Scientist: How does a small protein grip a surface where acidic and basic side chains lie among aromatic rings, spread over helices and loops? That is the problem at this site on thiamine-phosphate kinase from Actinomycetes, whose sequence here may be just one domain.

The target: MAELSESQLLERIFPRLHYGQEHNPSLILGPGDDAAIVAAPDGRTVLSIDTQVVDQDFRLEWNNGYRTTGYDVGWKAAAQNLSDINAMGARATSLVVSLTMPPETRVAWVEDFADGISAGIRELGAPDCAVAGGDLGRGRELAVSVAILGTLDGKAA

The starting minibinder: MKRLKRRGRLSGMYIGGDMPLIWITLTGISEEDAEELAEELREELVEELKKYSDIDKDDVEVIRTGPNRLNVEIAYDLEKLPIEKVRRLLR

Backbone model:
Amino acid sequence: MAELSESQLLERIFPRLHYGQEHNPSLILGPGDDAAIVAAPDGRTVLSIDTQVVDQDFRLEWNNGYRTTGYDVGWKAAAQNLSDINAMGARATSLVVSLTMPPETRVAWVEDFADGISAGIRELGAPDCAVAGGDLGRGRELAVSVAILGTLDGKAA
Amino acid sequence: MKRLKRRGRLSGMYIGGDMPLIWITLTGISEEDAEELAEELREELVEELKKYSDIDKDDVEVIRTGPNRLNVEIAYDLEKLPIEKVRRLLR
Repeated sequence: MAELSESQLLERIFPRLHYGQEHNPSLILGPGDDAAIVAAPDGRTVLSIDTQVVDQDFRLEWNNGYRTTGYDVGWKAAAQNLSDINAMGARATSLVVSLTMPPETRVAWVEDFADGISAGIRELGAPDCAVAGGDLGRGRELAVSVAILGTLDGKAA
Repeated sequence: MKRLKRRGRLSGMYIGGDMPLIWITLTGISEEDAEELAEELREELVEELKKYSDIDKDDVEVIRTGPNRLNVEIAYDLEKLPIEKVRRLLR
């Protein structure tokens, strides 16, 4: 049973979200403050948000006995948001994550979720996309919202 | 088998790292037909994939994730799943 505060849980999660943060020319002020600061390289920002709710947008427990992991959810969240940016012809530069979860959710599940986000960013070829921040909340239903930013790099819309 | 064409356009196919879960996004779906199409697509995919594997309906979900968008999710052994067949069926 996880007994960690939000701050303690975030301290466990941030190292797992490291992909893209070490080398991100657009990330001016990263996670760990009240907000992040992200550059808009050509003065324009492409942005999108998507929300996934358990048993509405994905199944947590499958009839075949498979249990969707935190990693699966994180991977899917990254993939769907990156797809939206790519569909606009943009290069993803940063995202922020809001995760609402039941109080009984295991810390390991959340760690796997962070690993899934990072793996999705890496495997989908968005090395400049930093996880610029996040929020963890408690609620009855598991839900993930991701807002993602991108740039057109001077190209026409 | 059936008429998967004209039921949307494959806009992405994602295979999660080490897990047996695949997400496939179809866009351009008619809003008024989306729910019926989701179940029809699920049934057609299972019917076709059973020709090459022991996959069944419990391994496949088709979920409406937006007014014009369906996601196909397959939780099945990736080494047994004929991924190229899945891609062709949804193209």

Colleague: The structures and the effects of each mutation are computed from a model of the complex, not measured. Each step alters the running best and is compared with it.

Scientist: First come D58F and R69Y. The binder's loop residue D58 rests against target N63 and N64, while its strand residue R69 forms salt bridges with target D50 and D84.

Colleague: Predicted binding is far weaker, with no reliable placement of the binder. Tyrosine cannot balance two carboxylates as arginine can, though either mutation could be responsible.

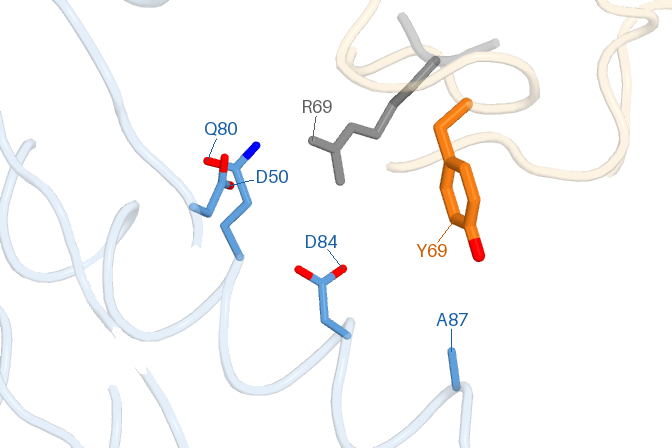
R69Y near target D50, Q80 and D84, with the old side chain gray, the new one orange and target residues blue. Here and below, any dashes link polar atoms that lie close in one sampled model; the text goes by what most predictions agree on, which may be fewer bonds.

Scientist: What about I15Q with A75R? Binder I15 grazes target W75. Binder A75, in a loop, nestles against target W62 and Y66, its backbone hydrogen-bonding to N64.

Colleague: The pair comes out behind in the prediction, and its position is uncertain. Arginine may be too bulky for the space beside those rings. We keep the start.

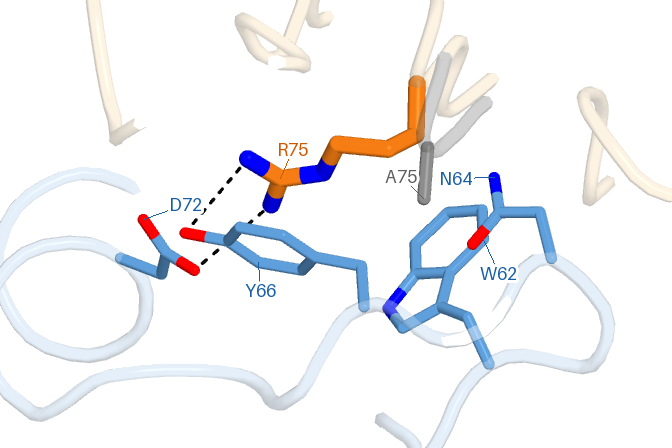
A75R beside target W62, N64 and Y66.

Scientist: Next, D59L and E61W. The binder's loop residue D59 hydrogen-bonds to target N64. Its strand residue E61 pairs with target R59 and touches W62.

Colleague: This is expected to be a weaker binder. No dependable arrangement emerges, but both mutations remove carboxylates that had polar partners, a plausible cost.

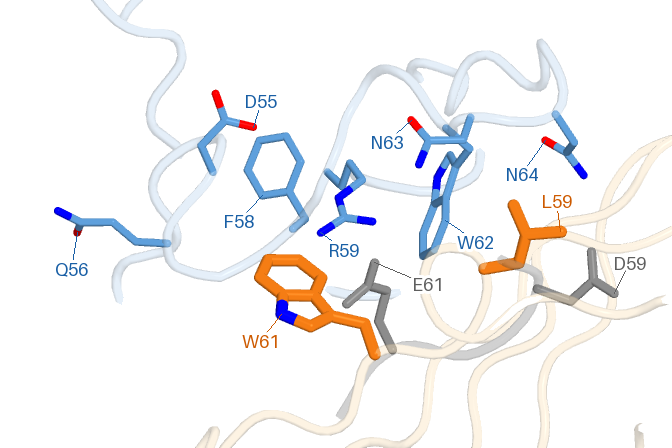
E61W and D59L near target R59, W62 and N64.

Scientist: And L21Q with E61F? Binder L21, on the second strand, lies against target W62 and D72, and E61 has its salt bridge.

Colleague: Far inferior by the score, without a trustworthy pose. Glutamine may cover the tryptophan less well than leucine, but the missing charge at 61 confounds that reading.

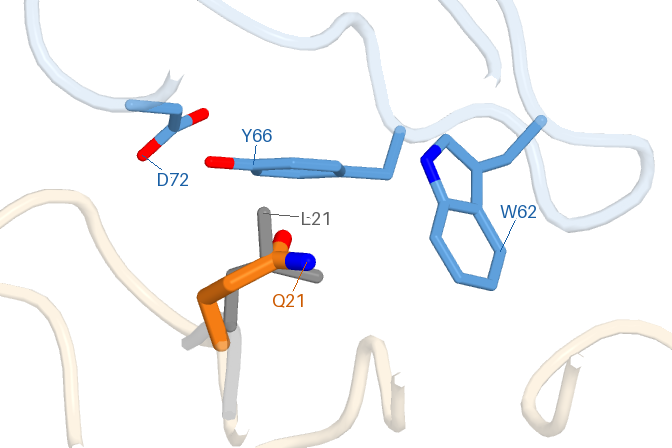
L21Q near target W62, Y66 and D72, with the variant laid onto the earlier design's pose.

Scientist: Now D59Y and E73I. Binder D59 bonds to target N64, while E73, on the fourth strand, touches target W62 and forms a salt bridge with K76.

Colleague: The variant falls far behind in the prediction and cannot be placed with confidence. Isoleucine offers the lysine no countercharge, and tyrosine may not fit aspartate's spot. The start remains the running best.

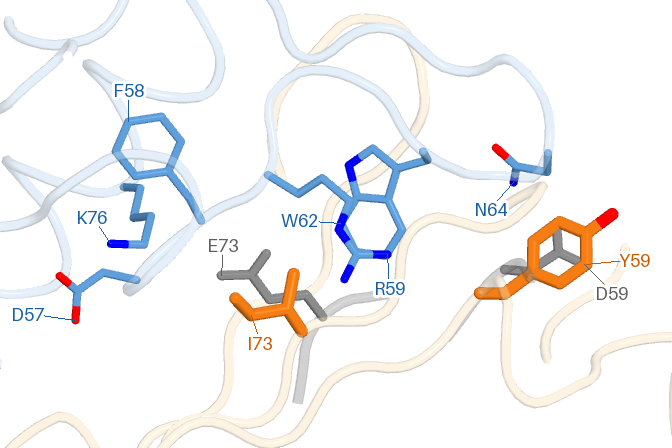
E73I and D59Y near target W62, N64 and K76.

Scientist: What does W23F do alone? Binder W23, on the second strand, leans on the target's helix at W75 and K76.

Colleague: Predicted binding is stronger, making this the running best. F23 touches target K76, A79 and Q80. Elsewhere, binder Y14 reaches target W75, E61 packs against R59, and I63 meets F58. The smaller ring may let the whole sheet settle closer.

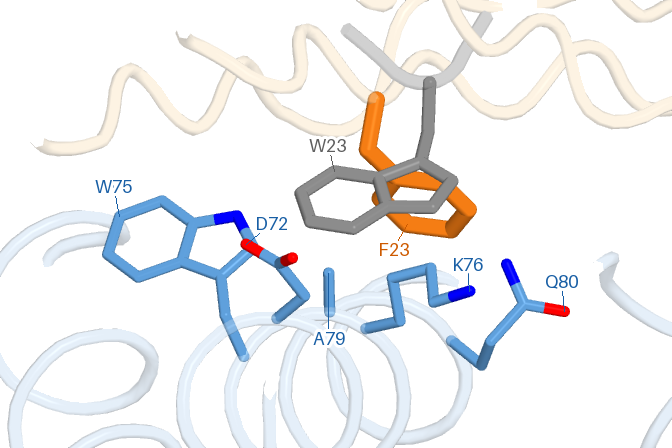
W23F beside target W75, K76, A79 and Q80.

Scientist: Suppose F23W reverses that, alongside E61D. Binder F23 touches target K76, A79 and Q80, and E61 lies along R59 and W62.

Colleague: That comes out behind in the prediction. W23 touches only target K76 and A79, and D61 keeps the salt bridge but packs less against R59. Binder I63, R69 and E73 also lose packing, suggesting that the closer fit is undone. F23 stays.

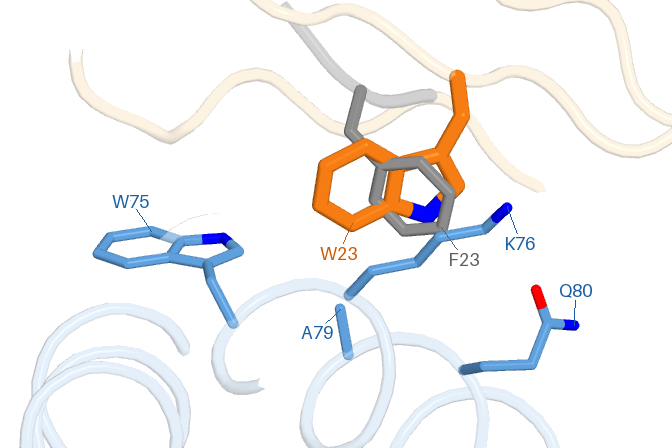
F23W near target K76, A79 and Q80.

Scientist: How about I63M? Binder I63, on the third strand, rests on the target's loop at D57 and F58.

Colleague: It is about level by the score and is not kept. The longer, flexible methionine also reaches target R59, with no apparent benefit.

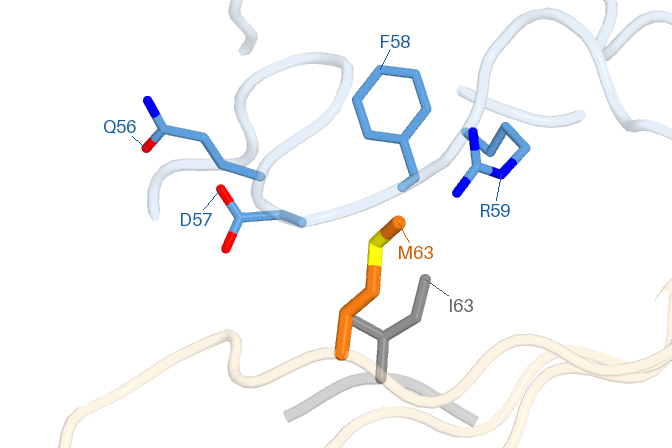
I63M beside target D57, F58 and R59.

Scientist: And E61D together with I63M, where the binder meets target R59 and W62, and D57 and F58, respectively?

Colleague: Predicted binding hardly changes, so neither is adopted. D61 still pairs with target R59, and M63 again reaches it. The shorter acid seems tolerable, which hints that tryptophan contributed to the previous setback.

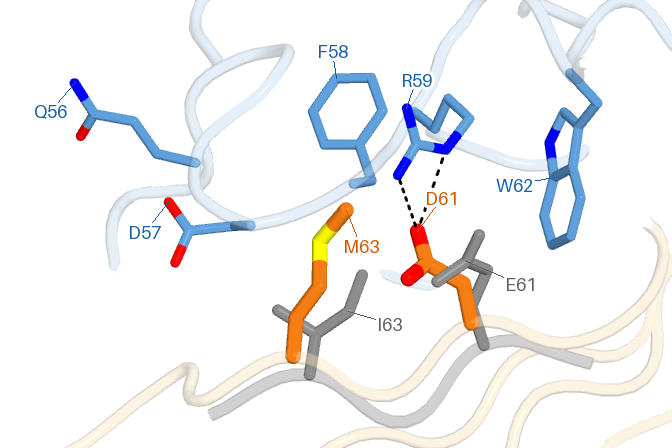
I63M and E61D near target D57, F58, R59 and W62.

Scientist: Then F23Q and E61Y, replacing the binder's ring against target K76, A79 and Q80, and its acid opposite R59?

Colleague: They finish roughly even in the prediction, and the running best stands. Q23 touches target K76 and hydrogen-bonds to the backbone of D72. Y61 lies against R59 and W62. Binder I63 and E73 lose some packing, so gains may offset losses, but the salt bridge at 61 looks dispensable here.

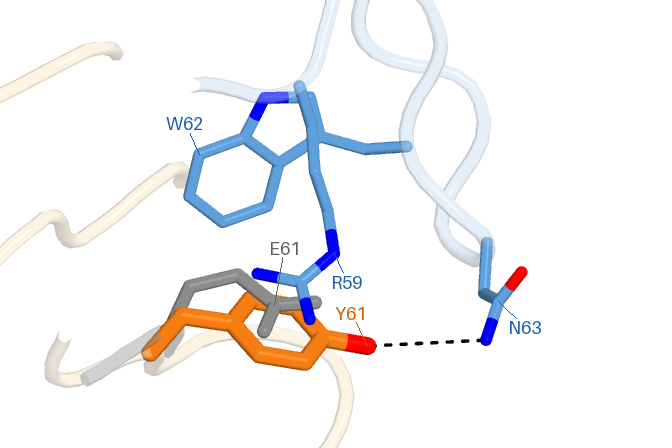
E61Y beside target R59 and W62.

Scientist: Next are G16F and F23W. Binder G16, on the first strand, makes no lasting contact, while F23 sits against target K76, A79 and Q80.

Colleague: This is expected to be a stronger binder, and both mutations carry forward. F16 covers target D72, W75 and K76, and W23 keeps all three of F23's partners. A ring covering helix surface that glycine left open is a likely explanation, although G16F is never tested alone.

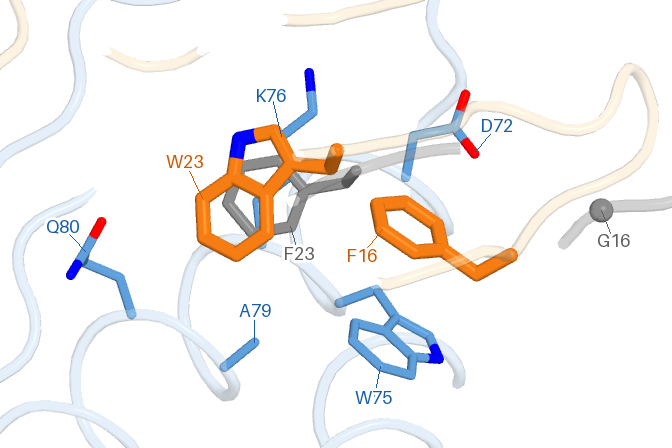
F23W and G16F against target D72, W75, K76, A79 and Q80.

Scientist: What of D56T with I63M? The binder's loop residue D56 has no steady partner, and I63 touches target D57 and F58.

Colleague: By the score there is little difference, so both are dropped. T56 also stays clear of the target, while M63 adds target R59.

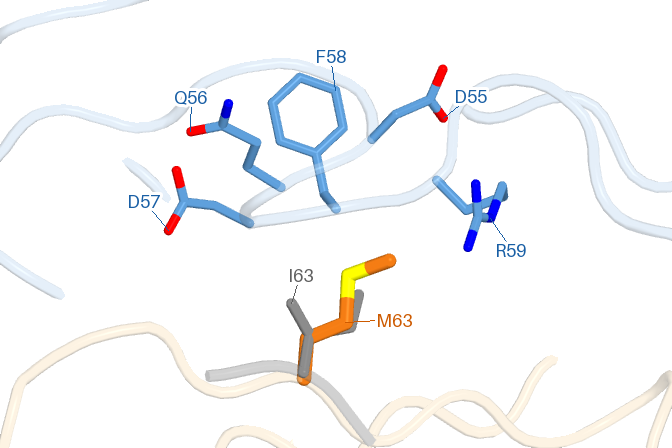
I63M near target Q56, D57, F58 and R59.

Scientist: And I63M alone on this running best, from that same seat on target D57 and F58?

Colleague: Predicted binding is essentially unchanged, and isoleucine stays. Methionine reaches target R59 again, but an extra contact need not add stability.

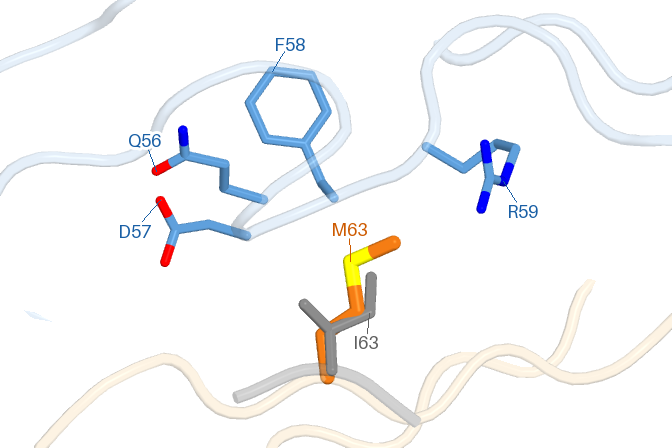
I63M alongside target D57, F58 and R59.

Scientist: Consider F16L and D59L. Binder F16 covers target D72, W75 and K76, and D59 hydrogen-bonds to N64.

Colleague: The result is expected to be a much weaker binder and is set aside. L16 keeps the same neighbors, while L59 touches target N63 and N64 without the hydrogen bond. Binder D58 shifts its contacts, I63 and T65 lose packing, and binder R42 comes near the like-charged target R59. A disturbed loop, the smaller side chain at 16, or both could explain it.

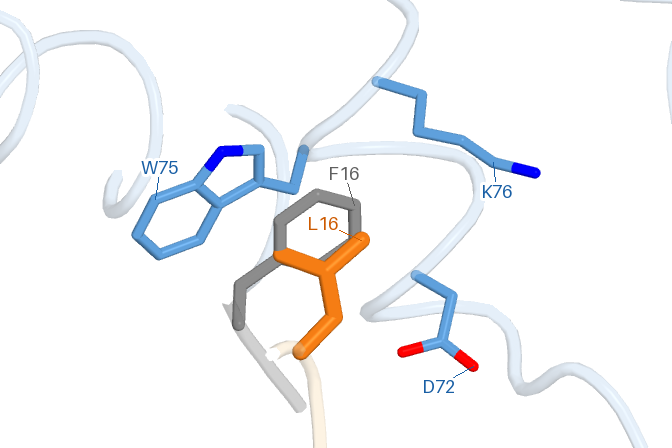
F16L beside target D72, W75 and K76.

Scientist: What about Y14L with E73L? Binder Y14, on the first strand, touches target W75 and L124 and hydrogen-bonds to S83. E73 meets target W62 and K76.

Colleague: Predicted binding is much weaker, with no credible pose, so we keep the running best. Leucine supplies neither tyrosine's hydroxyl nor glutamate's charge, and either loss might matter.

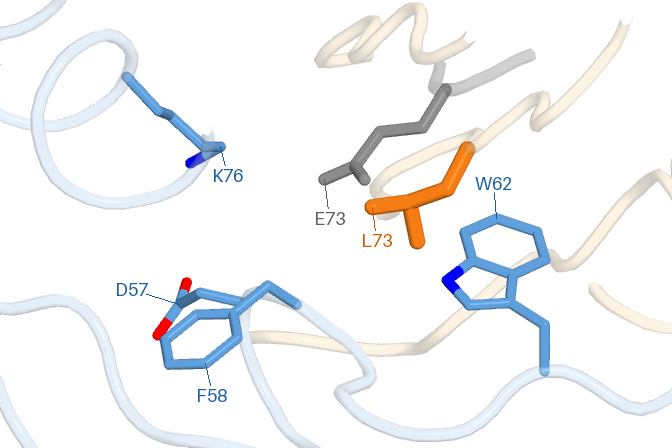
E73L near target W62 and K76.

Scientist: Now M19P with I63M. The binder's loop residue M19 currently touches target Y66, and I63 touches D57 and F58.

Colleague: The pair comes out ahead in the prediction and is kept. P19 still meets target Y66, and M63 adds R59. Binder W23 gains target W75, and D58 gains a backbone hydrogen bond to N64. Since I63M alone makes no difference on this background, proline is the likely driver, perhaps by stiffening the turn between the first two strands.

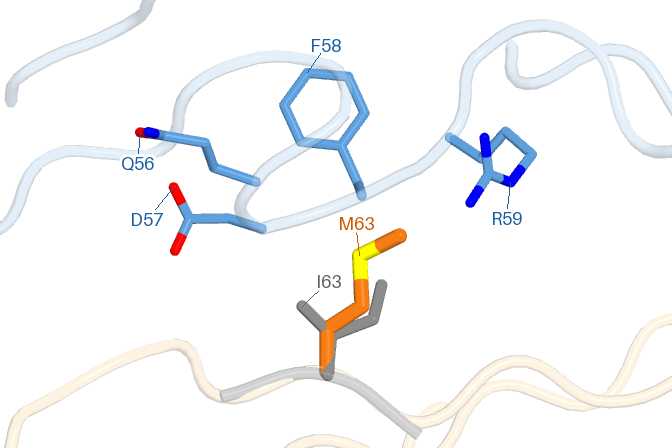
I63M against target D57, F58 and R59.

Scientist: Which design is best overall?

Colleague: That last one, carrying G16F, M19P and I63M, with W23 restored. It is far superior to the start by the score, and its modelled interface is confident.

Its sequence: MKRLKRRGRLSGMYIFGDPPLIWITLTGISEEDAEELAEELREELVEELKKYSDIDKDDVEVMRTGPNRLNVEIAYDLEKLPIEKVRRLLR

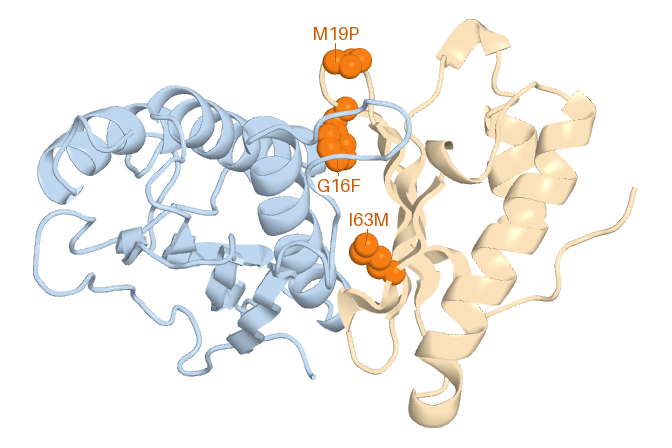
The final complex, with the target pale blue, the binder pale orange and side chains that differ from the start as orange spheres.

Scientist: So what does this target want?

Colleague: The predictions favor aromatic rings at binder positions 14, 16 and 23, covering the target helix around W75. The preferred ring at 23 may depend on its neighbors. Binder P19, L21 and a small A75 fit around target Y66 and W62.

They also favor keeping matched polar partners: binder D58 and D59 with target N64, R69 with D50, and E73 with K76. Position 61 is more forgiving, tolerating aspartate or tyrosine in the combinations tried, and 63 accepts isoleucine or methionine.

Avoid swapping the polar side chains at 58, 59, 69 and 73 for hydrophobic or aromatic ones, crowding 75, or making 21 polar. Those cautions all come from paired mutations, so each position's share remains uncertain.